# A Nanobody on an Acyl Carrier Protein, One Mutation at a Time

Target, acyl carrier protein from Cystobacterineae (possibly one domain of it): MTDGFFSGIARKLGFASEEKPHIIPDEAGLRAWLVQWLAKQIKVEPSQIDTAKRFDEYGLDSRVAVQVSGELEKIIERRLSPALLFEYPTIDELAKALAKDTAEQSDAVEA

Binder, the starting nanobody: EVQLVESGGGLVQAGGSLRLSCVASGITVEDSIMAWYRQPPGNERDWVATIIDDQTFYADSVKGRFTVSRDNAKNTLYLQMNSLEPEDTATYYCWDALNRIWGQGTLVTVSS

Folding the sequences together gives this model.
């Protein structure tokens, strides 16, 4: 447990935790997962990820947007727009939006 | 400037069909990531459908009934809505994800 003392499951390592219990990560857990995911996509160390930087500034394309939305659906167990990375274009914004699991902010897209 | 103008909304009987159009100017719809959202009366705006690189994606509530498409010659995004139900009543919005631009919306009312 990144934070727990009883179960100690390290979901932030980016595997096994997604396939085991029905535990939906909090905002910090989602942020950590997204940092690991982005670091893997652009082949850098997680410490080099700026969670306030826009995904399009990292040069990510539409195929990656579809891929990550699919992975996130498995984690939070609900359908998500593949355009989610554009609706919430930074790791910080996306993690916050996903953590609002029952009170979603579908109209939080900026004009 | 970039503008999205929706049209095609109106009153339709349950079980009926409508096609919504979103005419774009200032962008090329083929080169962008386009989506449809809807806002039911008194509710939050909900995702409906997205088209990315000719792949289409749908919310569960509309899958199998709605189809998003593009007409590149007319620079227009479409939403074909079939088997409409009263729960589909909403203002429908076109959205350009890359430029973060919304249309003004078009009202669809489905009567029982």
């Amino acid at each position: 447990m990144t934070d727990g003392f009883f179960s100690g499951i390290a979901r932030k390592l980016g595997f096994a935790s997604e396939e085991k219990p029905h535990i939906i990560p909090d905002e910090a857990g989602l942020r950590a997962w997204l940092v690991q995911w982005l670091a893997k996509q652009i082949k850098v160390e997680p410490s080099q990820i700026d969670t306030a930087k826009r995904f399009d500034e990292y040069g990510l394309d539409s195929r990656v947007a579809v891929q990550v939305s699919g992975e996130l659906e498995k984690i939070i167990e609900r359908r998500l727009s593949p355009a989610l990375l554009f609706e919430y274009p930074t790791i910080d914004e996306l993690a916050k939006a996903l953590a609002k699991d029952t009170a979603e902010q579908s109209d939080a897209v900026e004009a | 400037e970039v503008q999205l103008v929706e049209s095609g909304g109106g009153l339709v009987q349950a079980g009926g069909s409508l096609r919504l159009s979103c005419v774009a100017s200032g962008i090329t719809v083929e080169d962008s990531i386009m989506a449809w959202y809807r806002q039911p009366p008194g509710n939050e705006r909900d995702w409906v459908a997205t088209i990315i690189d000719d792949q289409t994606f749908y919310a569960d509530s509309v899958k199998g009934r709605f189809t998003v498409s593009r007409d590149n010659a007319k620079n227009t995004l479409y939403l074909q809505m079939n088997s409409l139900e009263p729960e589909d009543t909403a203002t429908y919005y076109c959205w350009d994800a890359l430029n973060r631009i919304w249309g003004q919306g078009t009202l669809v009312t489905v009567s029982s």

## The site

Acyl carrier proteins ferry growing acyl chains between enzymes. The patch used here combines helix residues Ser62, Arg63, Val66, Phe86 and Glu87 with loop residues Arg79, Leu80, Ser81, Pro82, Ala83 and Tyr88: a greasy center with charges around it.

In the starting nanobody, Ile33 (CDR1) and Trp95, Ala97 and Leu98 (CDR3) lie against target Phe86. Thr50, Ile52 and Phe57 (CDR2) meet target Pro82, and framework Trp47 covers Leu80 to Pro82. Framework Asp60 forms a salt bridge with target Arg79. Residues are numbered sequentially along each chain, not by an antibody scheme.

Structures and binding outcomes alike are computed from modeled complexes; nothing here has been measured.

## Ile33Val + Phe57Val + Ala97Thr

Binder Ile33 and Ala97 touch target Phe86, while Phe57 reaches Val66 and Pro82. What happens when all three change at once?

The variant comes out behind in the prediction, so the starting design remains the running best. No reliable placement emerges for the new side chains. Two of the mutations trim hydrophobic bulk, which may weaken the greasy contacts, but the trio cannot say which change matters.

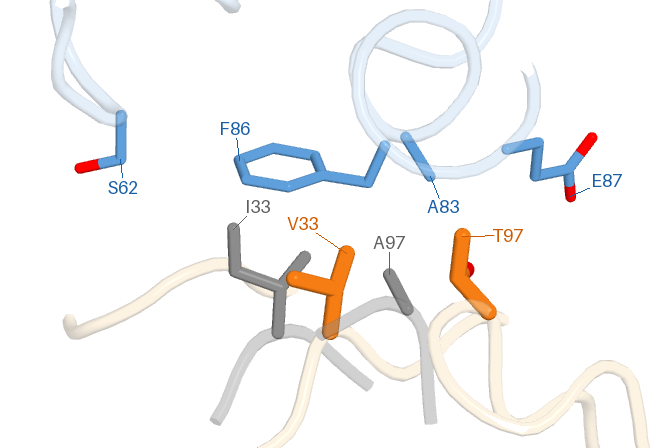
Close-up of Ile33Val and Ala97Thr, with old side chains gray, new ones orange, and target Ser62, Ala83, Phe86 and Glu87 blue. Dashes in these pictures mark polar contacts in a single prediction; the description keeps to bonds found in a majority of the models.

## Ile52Thr

Ile52, in CDR2, rests on target Pro82. Can a smaller side chain with a hydroxyl replace it?

This mutation is expected to reduce affinity, and the starting design stays in place. The model finds no dependable position for Thr52. A likely reason is polarity: threonine offers less greasy surface to proline than isoleucine does.

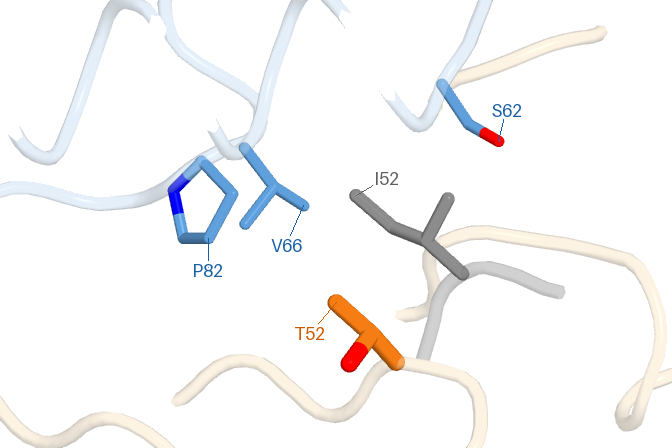
Close-up of Ile52Thr with target Ser62, Val66 and Pro82.

## Thr50Val

Thr50, also in CDR2, touches the same Pro82. Here the swap runs the other way, from a hydroxyl to a methyl group at nearly constant size. Does it matter?

The variant scores above the starting design and becomes the running best. Val50 still sits against Pro82, so the list of contacts is unchanged. The gain probably reflects a better match between a fully nonpolar side chain and proline.

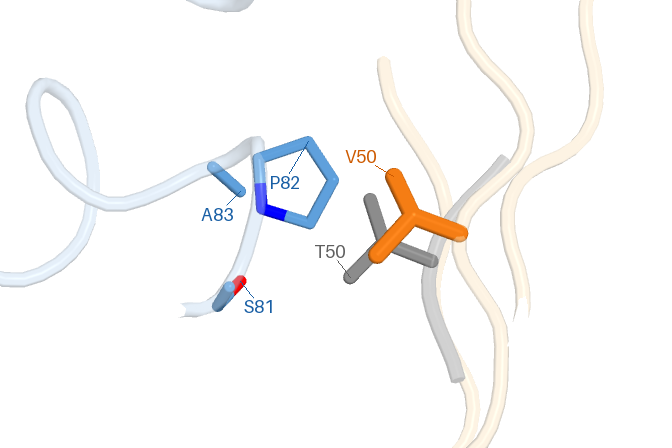
Close-up of Thr50Val with target Ser81, Pro82 and Ala83.

## Arg100Ile

In the running best, the side chain of CDR3 residue Arg100 hydrogen-bonds to the backbone of target Phe86 and lies along Pro89. Would a purely hydrophobic residue serve as well?

The prediction is a loss, and the Thr50Val design is kept. Ile100 has no trustworthy modeled placement. Isoleucine could still touch Pro89, but its side chain cannot hydrogen-bond, which plausibly accounts for the drop.

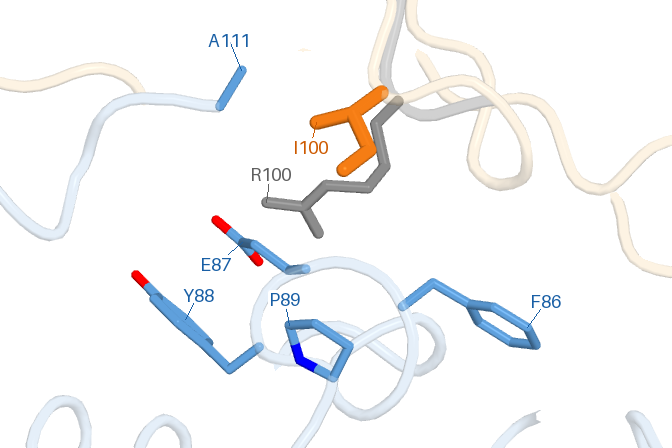
Close-up of Arg100Ile, the variant laid onto the earlier design's pose, with target Phe86, Glu87, Tyr88, Pro89 and Ala111.

## Ala97Thr

Ala97 sits in CDR3 against target Phe86. This mutation appeared earlier within a trio; what does it do alone, now beside Val50?

It is predicted to be advantageous, and the new design becomes the running best. The whole binder shifts on the target, and Thr97 now lies against Glu87. Framework Asp46 gains a salt bridge with target Arg79, while the backbone of Trp47 hydrogen-bonds to Arg79 and its side chain covers it. In exchange, Tyr37 loses its hydrogen bond to Glu87, and Trp95 leaves Phe86 and Glu87. The new pairing of opposite charges at Arg79 may help outweigh those losses.

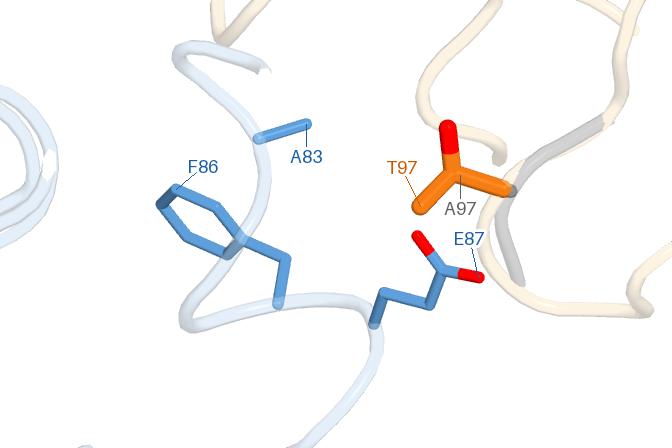
Close-up of Ala97Thr, the old binder laid onto the new pose, with target Ala83, Phe86 and Glu87.

## Asp53Glu + Gln55Ile + Phe57Val

All three positions are in CDR2. Asp53 and Gln55 only graze target Ser62, whereas Phe57 covers Val66 and Pro82. What does changing them together do?

The set comes out ahead and is carried forward as the running best. Glu53 hydrogen-bonds to Ser62, Ile55 spreads over Ser62, Arg63 and Val66, and Val57 keeps Pro82 but gives up Val66. Elsewhere, Arg100 gains a salt bridge with target Glu87 and leaves Tyr88, while Ile52 comes off Pro82. Ile55 seems to take over the greasy contact with Val66 that Phe57 gave up, but the credit belongs to the set, not to any one mutation.

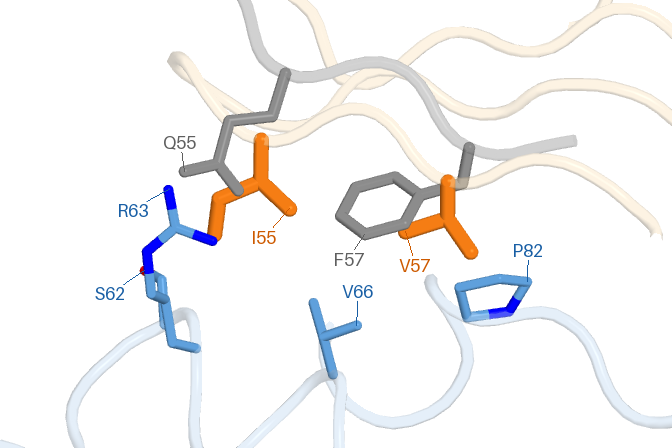
Close-up of Gln55Ile and Phe57Val with target Ser62, Arg63, Val66 and Pro82.

## Ile33Val + Ile52Val + Thr97Ser

Ile33 lies on target Phe86, Ile52 now on Ala83 and Phe86, and Thr97 on Glu87. Each mutation removes a single methyl-sized piece. Is that trimming harmless?

Far from it: the variant scores well below the running best, which stands. Val33 and Ser97 make only faint contact, with Ala83 and Glu87 respectively. Val52 keeps Phe86 but trades Ala83 for Val66, and Trp47 loses Leu80. Small losses of hydrophobic surface may add up here, though their shares cannot be separated.

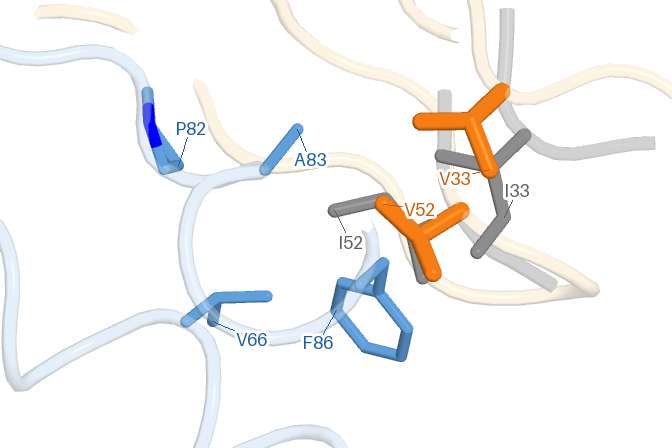
Close-up of Ile33Val and Ile52Val with target Val66, Pro82, Ala83 and Phe86.

## Asp54Tyr

Asp54, in CDR2, comes near target Arg63 with only a slight touch. Could a large aromatic ring make more of that neighbor?

The variant comes out behind, leaving the running best unchanged. Tyr54 holds no lasting contact with the target. Losing a negative charge near a positive arginine is a plausible cause, even though the original contact was weak.

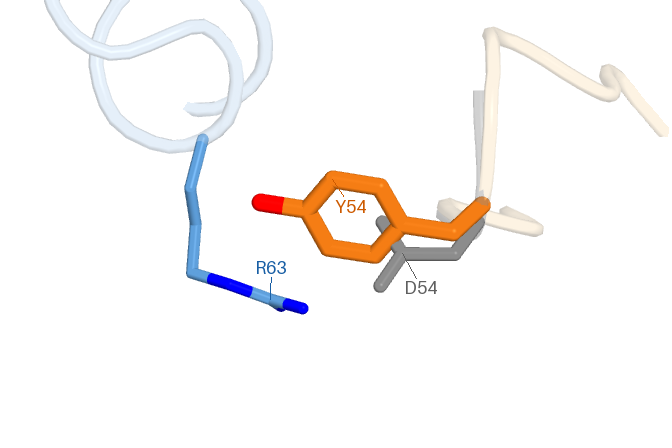
Close-up of Asp54Tyr with target Arg63.

## Arg100Phe

Arg100 now has a salt bridge with target Glu87, and its side chain also hydrogen-bonds to that residue's backbone. What if an aromatic ring takes its place?

A large predicted loss follows, and Arg100 is retained. Phe100 cannot be placed with confidence. Phenylalanine has neither the charge nor the hydrogen-bonding groups that arginine brings to Glu87, which probably explains the fall.

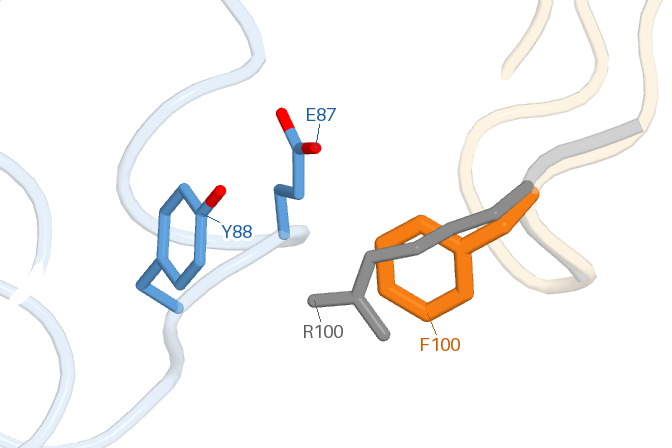
Close-up of Arg100Phe, the variant laid onto the earlier design's pose, with target Glu87 and Tyr88.

## Val57Asn

Val57 rests on target Pro82 in the running best. Does a polar side chain of similar size do the same job?

The mutation is predicted to be severely damaging, so Val57 remains. The modeled position of Asn57 is unreliable. Its polar amide is probably a poor partner for nonpolar proline.

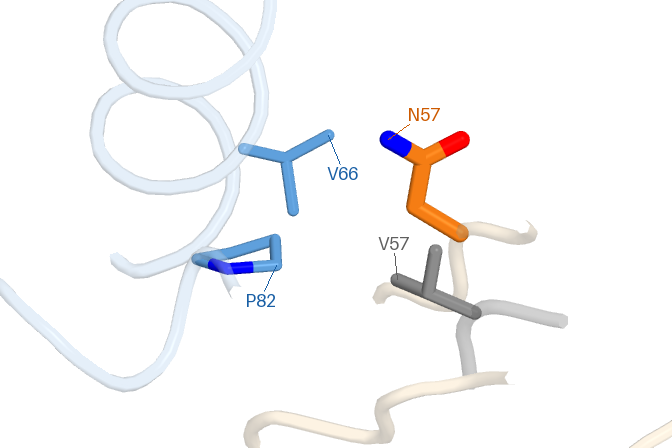
Close-up of Val57Asn with target Val66 and Pro82.

## Glu53Leu + Ile55Glu + Val57Ile

Glu53 bonds to target Ser62, Ile55 covers Ser62, Arg63 and Val66, and Val57 touches Pro82. This variant puts a greasy residue at 53, an acid at 55 and a slightly larger aliphatic at 57. Can the roles be rearranged?

The variant falls far below the running best, which is kept. Leu53 and Glu55 make no lasting contact, although Ile57 still meets Pro82. Thr97 gains Phe86, but Arg100 loses its salt bridge with Glu87. The swap likely removes both a polar partner for Ser62 and a greasy one for Val66; the separate effects remain unknown.

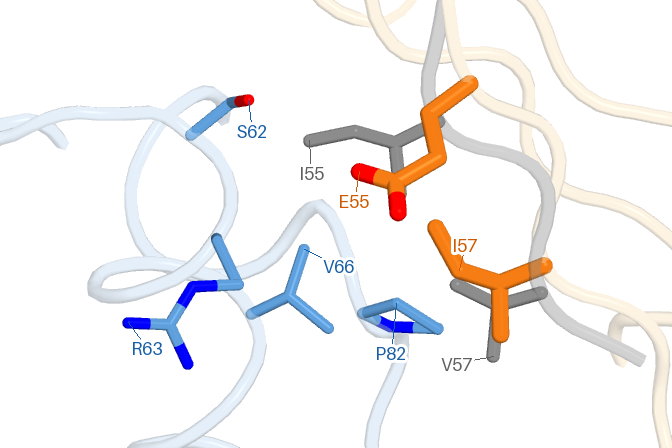
Close-up of Ile55Glu and Val57Ile with target Ser62, Arg63, Val66 and Pro82.

## Ile52Leu

Ile52 lies against target Ala83 and Phe86. Leucine has the same number of carbons, branched differently. Is the exchange neutral?

It is expected to reduce affinity, so Ile52 stays. Leu52 actually keeps both contacts and adds Ser62, while Val57 gains Val66. The contacts therefore don't explain the result; perhaps the side chain's shape matters.

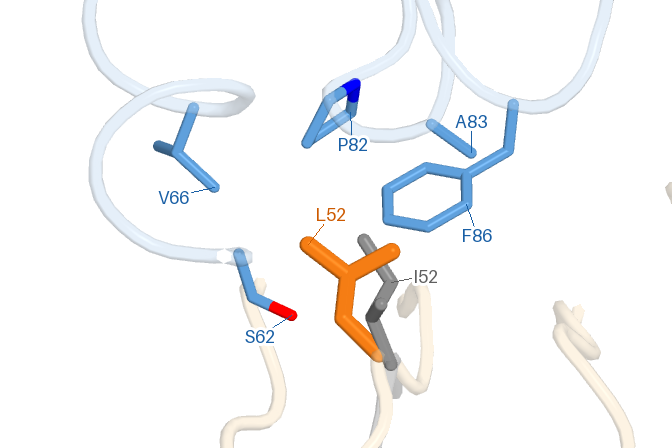
Close-up of Ile52Leu with target Ser62, Val66, Pro82, Ala83 and Phe86.

## Glu53Asn

Glu53 hydrogen-bonds to target Ser62. Asparagine is also polar, but shorter and uncharged. Is polarity enough?

The prediction puts this variant behind, and the running best keeps Glu53. Asn53 only grazes Ser62. Its shorter side chain may not reach well enough to keep the hydrogen bond.

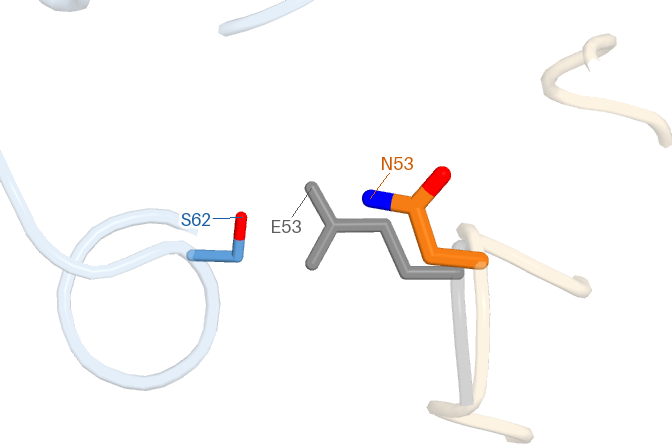
Close-up of Glu53Asn with target Ser62.

## Arg100Thr

Arg100 holds target Glu87 through charge and a backbone hydrogen bond. Threonine can hydrogen-bond too, but is short and neutral. Can it stand in?

The predicted loss is large, and Arg100 is kept once more. Thr100 has no lasting target contact, and Thr97 comes away from Glu87. Trp95 picks up Ala83 and Glu87, evidently without making up the deficit. Missing charge and reach are the likely reasons.

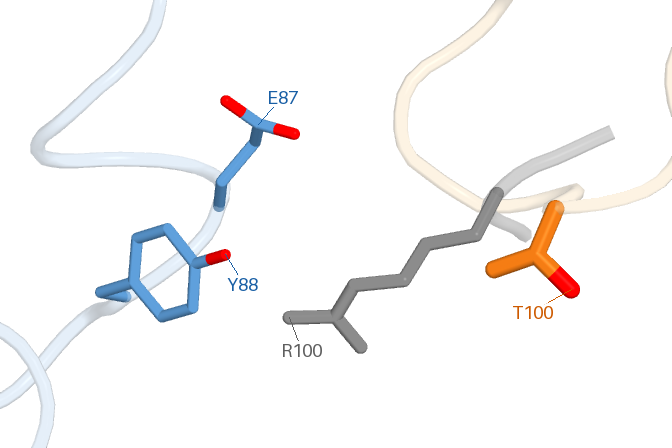
Close-up of Arg100Thr with target Glu87 and Tyr88.

## Ile52Arg + Ile55Met + Thr97Leu

Ile52 touches target Ala83 and Phe86, Ile55 covers Ser62, Arg63 and Val66, and Thr97 meets Glu87. What do a charge, a flexible thioether and a larger greasy residue do in their places?

Together they score far below the running best, which holds. None of the three new side chains is placed reliably. Putting arginine's charge in a greasy spot is a plausible problem, but no single mutation can be blamed.

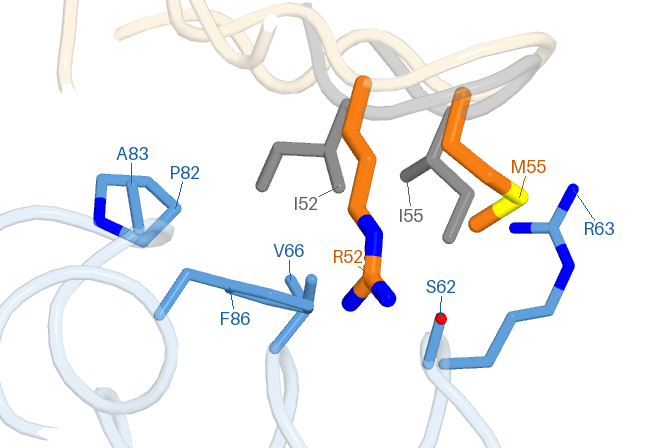
Close-up of Ile52Arg and Ile55Met, the variant laid onto the earlier design's pose, with target Ser62, Arg63, Val66, Pro82, Ala83 and Phe86.

## Asp54Val

Asp54 again, near target Arg63. Would a small hydrophobic side chain fare differently from tyrosine?

It too is predicted to be damaging, and Asp54 remains. Val54 makes no lasting contact. Like tyrosine, valine lacks the negative charge that may favor this spot beside Arg63.

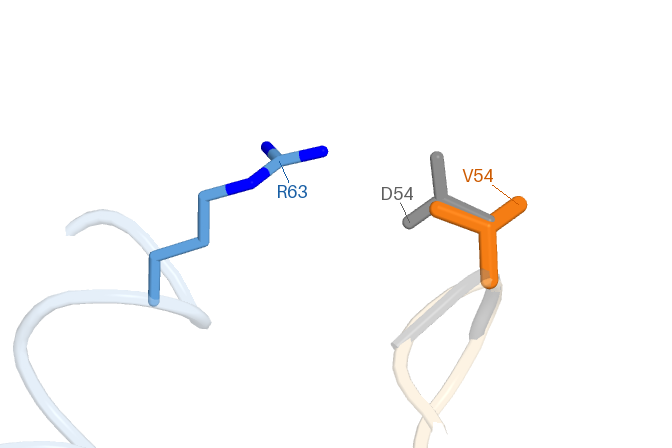
Close-up of Asp54Val with target Arg63.

## Val57Leu

Val57 sits on target Pro82. Leucine is just as greasy and one carbon larger. Does the extra bulk help?

The variant lands far behind, leaving the running best as it was. No dependable placement is found for Leu57, so the contacts offer little explanation. Hydrophobicity alone is evidently not enough for the prediction here; size or shape may count as well.

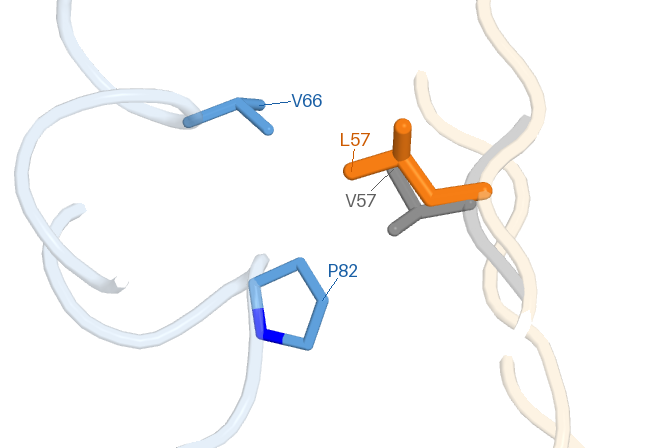
Close-up of Val57Leu, the variant laid onto the earlier design's pose, with target Val66 and Pro82.

## The overall best

The best design carries Thr50Val, Ala97Thr, Asp53Glu, Gln55Ile and Phe57Val, and scores far above the starting nanobody in the prediction: EVQLVESGGGLVQAGGSLRLSCVASGITVEDSIMAWYRQPPGNERDWVAVIIEDITVYADSVKGRFTVSRDNAKNTLYLQMNSLEPEDTATYYCWDTLNRIWGQGTLVTVSS

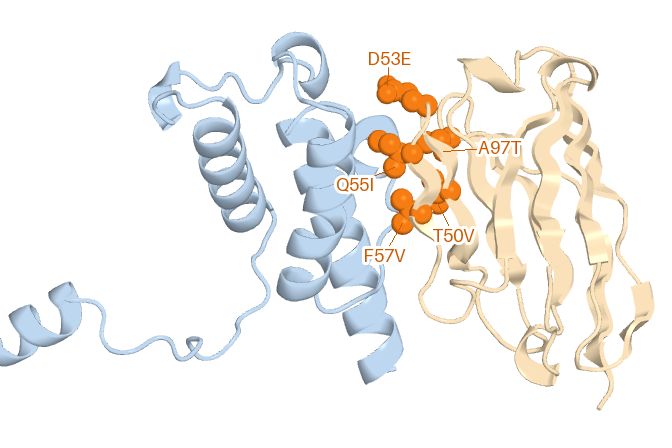
The whole final complex, with the target pale blue, the binder pale orange, and the side chains that differ from the start as orange spheres.

## What this target wants from a binder

The predictions favor a greasy CDR2 center framed by well-placed charges. At 50, valine suits Pro82 better than threonine. At 52, isoleucine against Ala83 and Phe86 beats both threonine and leucine. At 57, valine on Pro82 outscores asparagine and leucine, so both polarity and added bulk are best avoided in this design. Ile55, over Ser62, Arg63 and Val66, belongs to a favorable set, but its own share is untested.

Around that center, position 100 calls for arginine facing Glu87: isoleucine, phenylalanine and threonine all fall behind. Glu53 suits Ser62 better than asparagine, and an acid at 54 is favored near Arg63. Threonine at 97 beats alanine; serine and leucine there were tried only in losing combinations. Ile33 is likewise worth keeping, with doubt, since valine was never tested alone.

Framework Asp46 and Trp47 engage Arg79, and Trp47 also covers Leu80 to Pro82. Neither was mutated, so their importance is inferred from contacts only.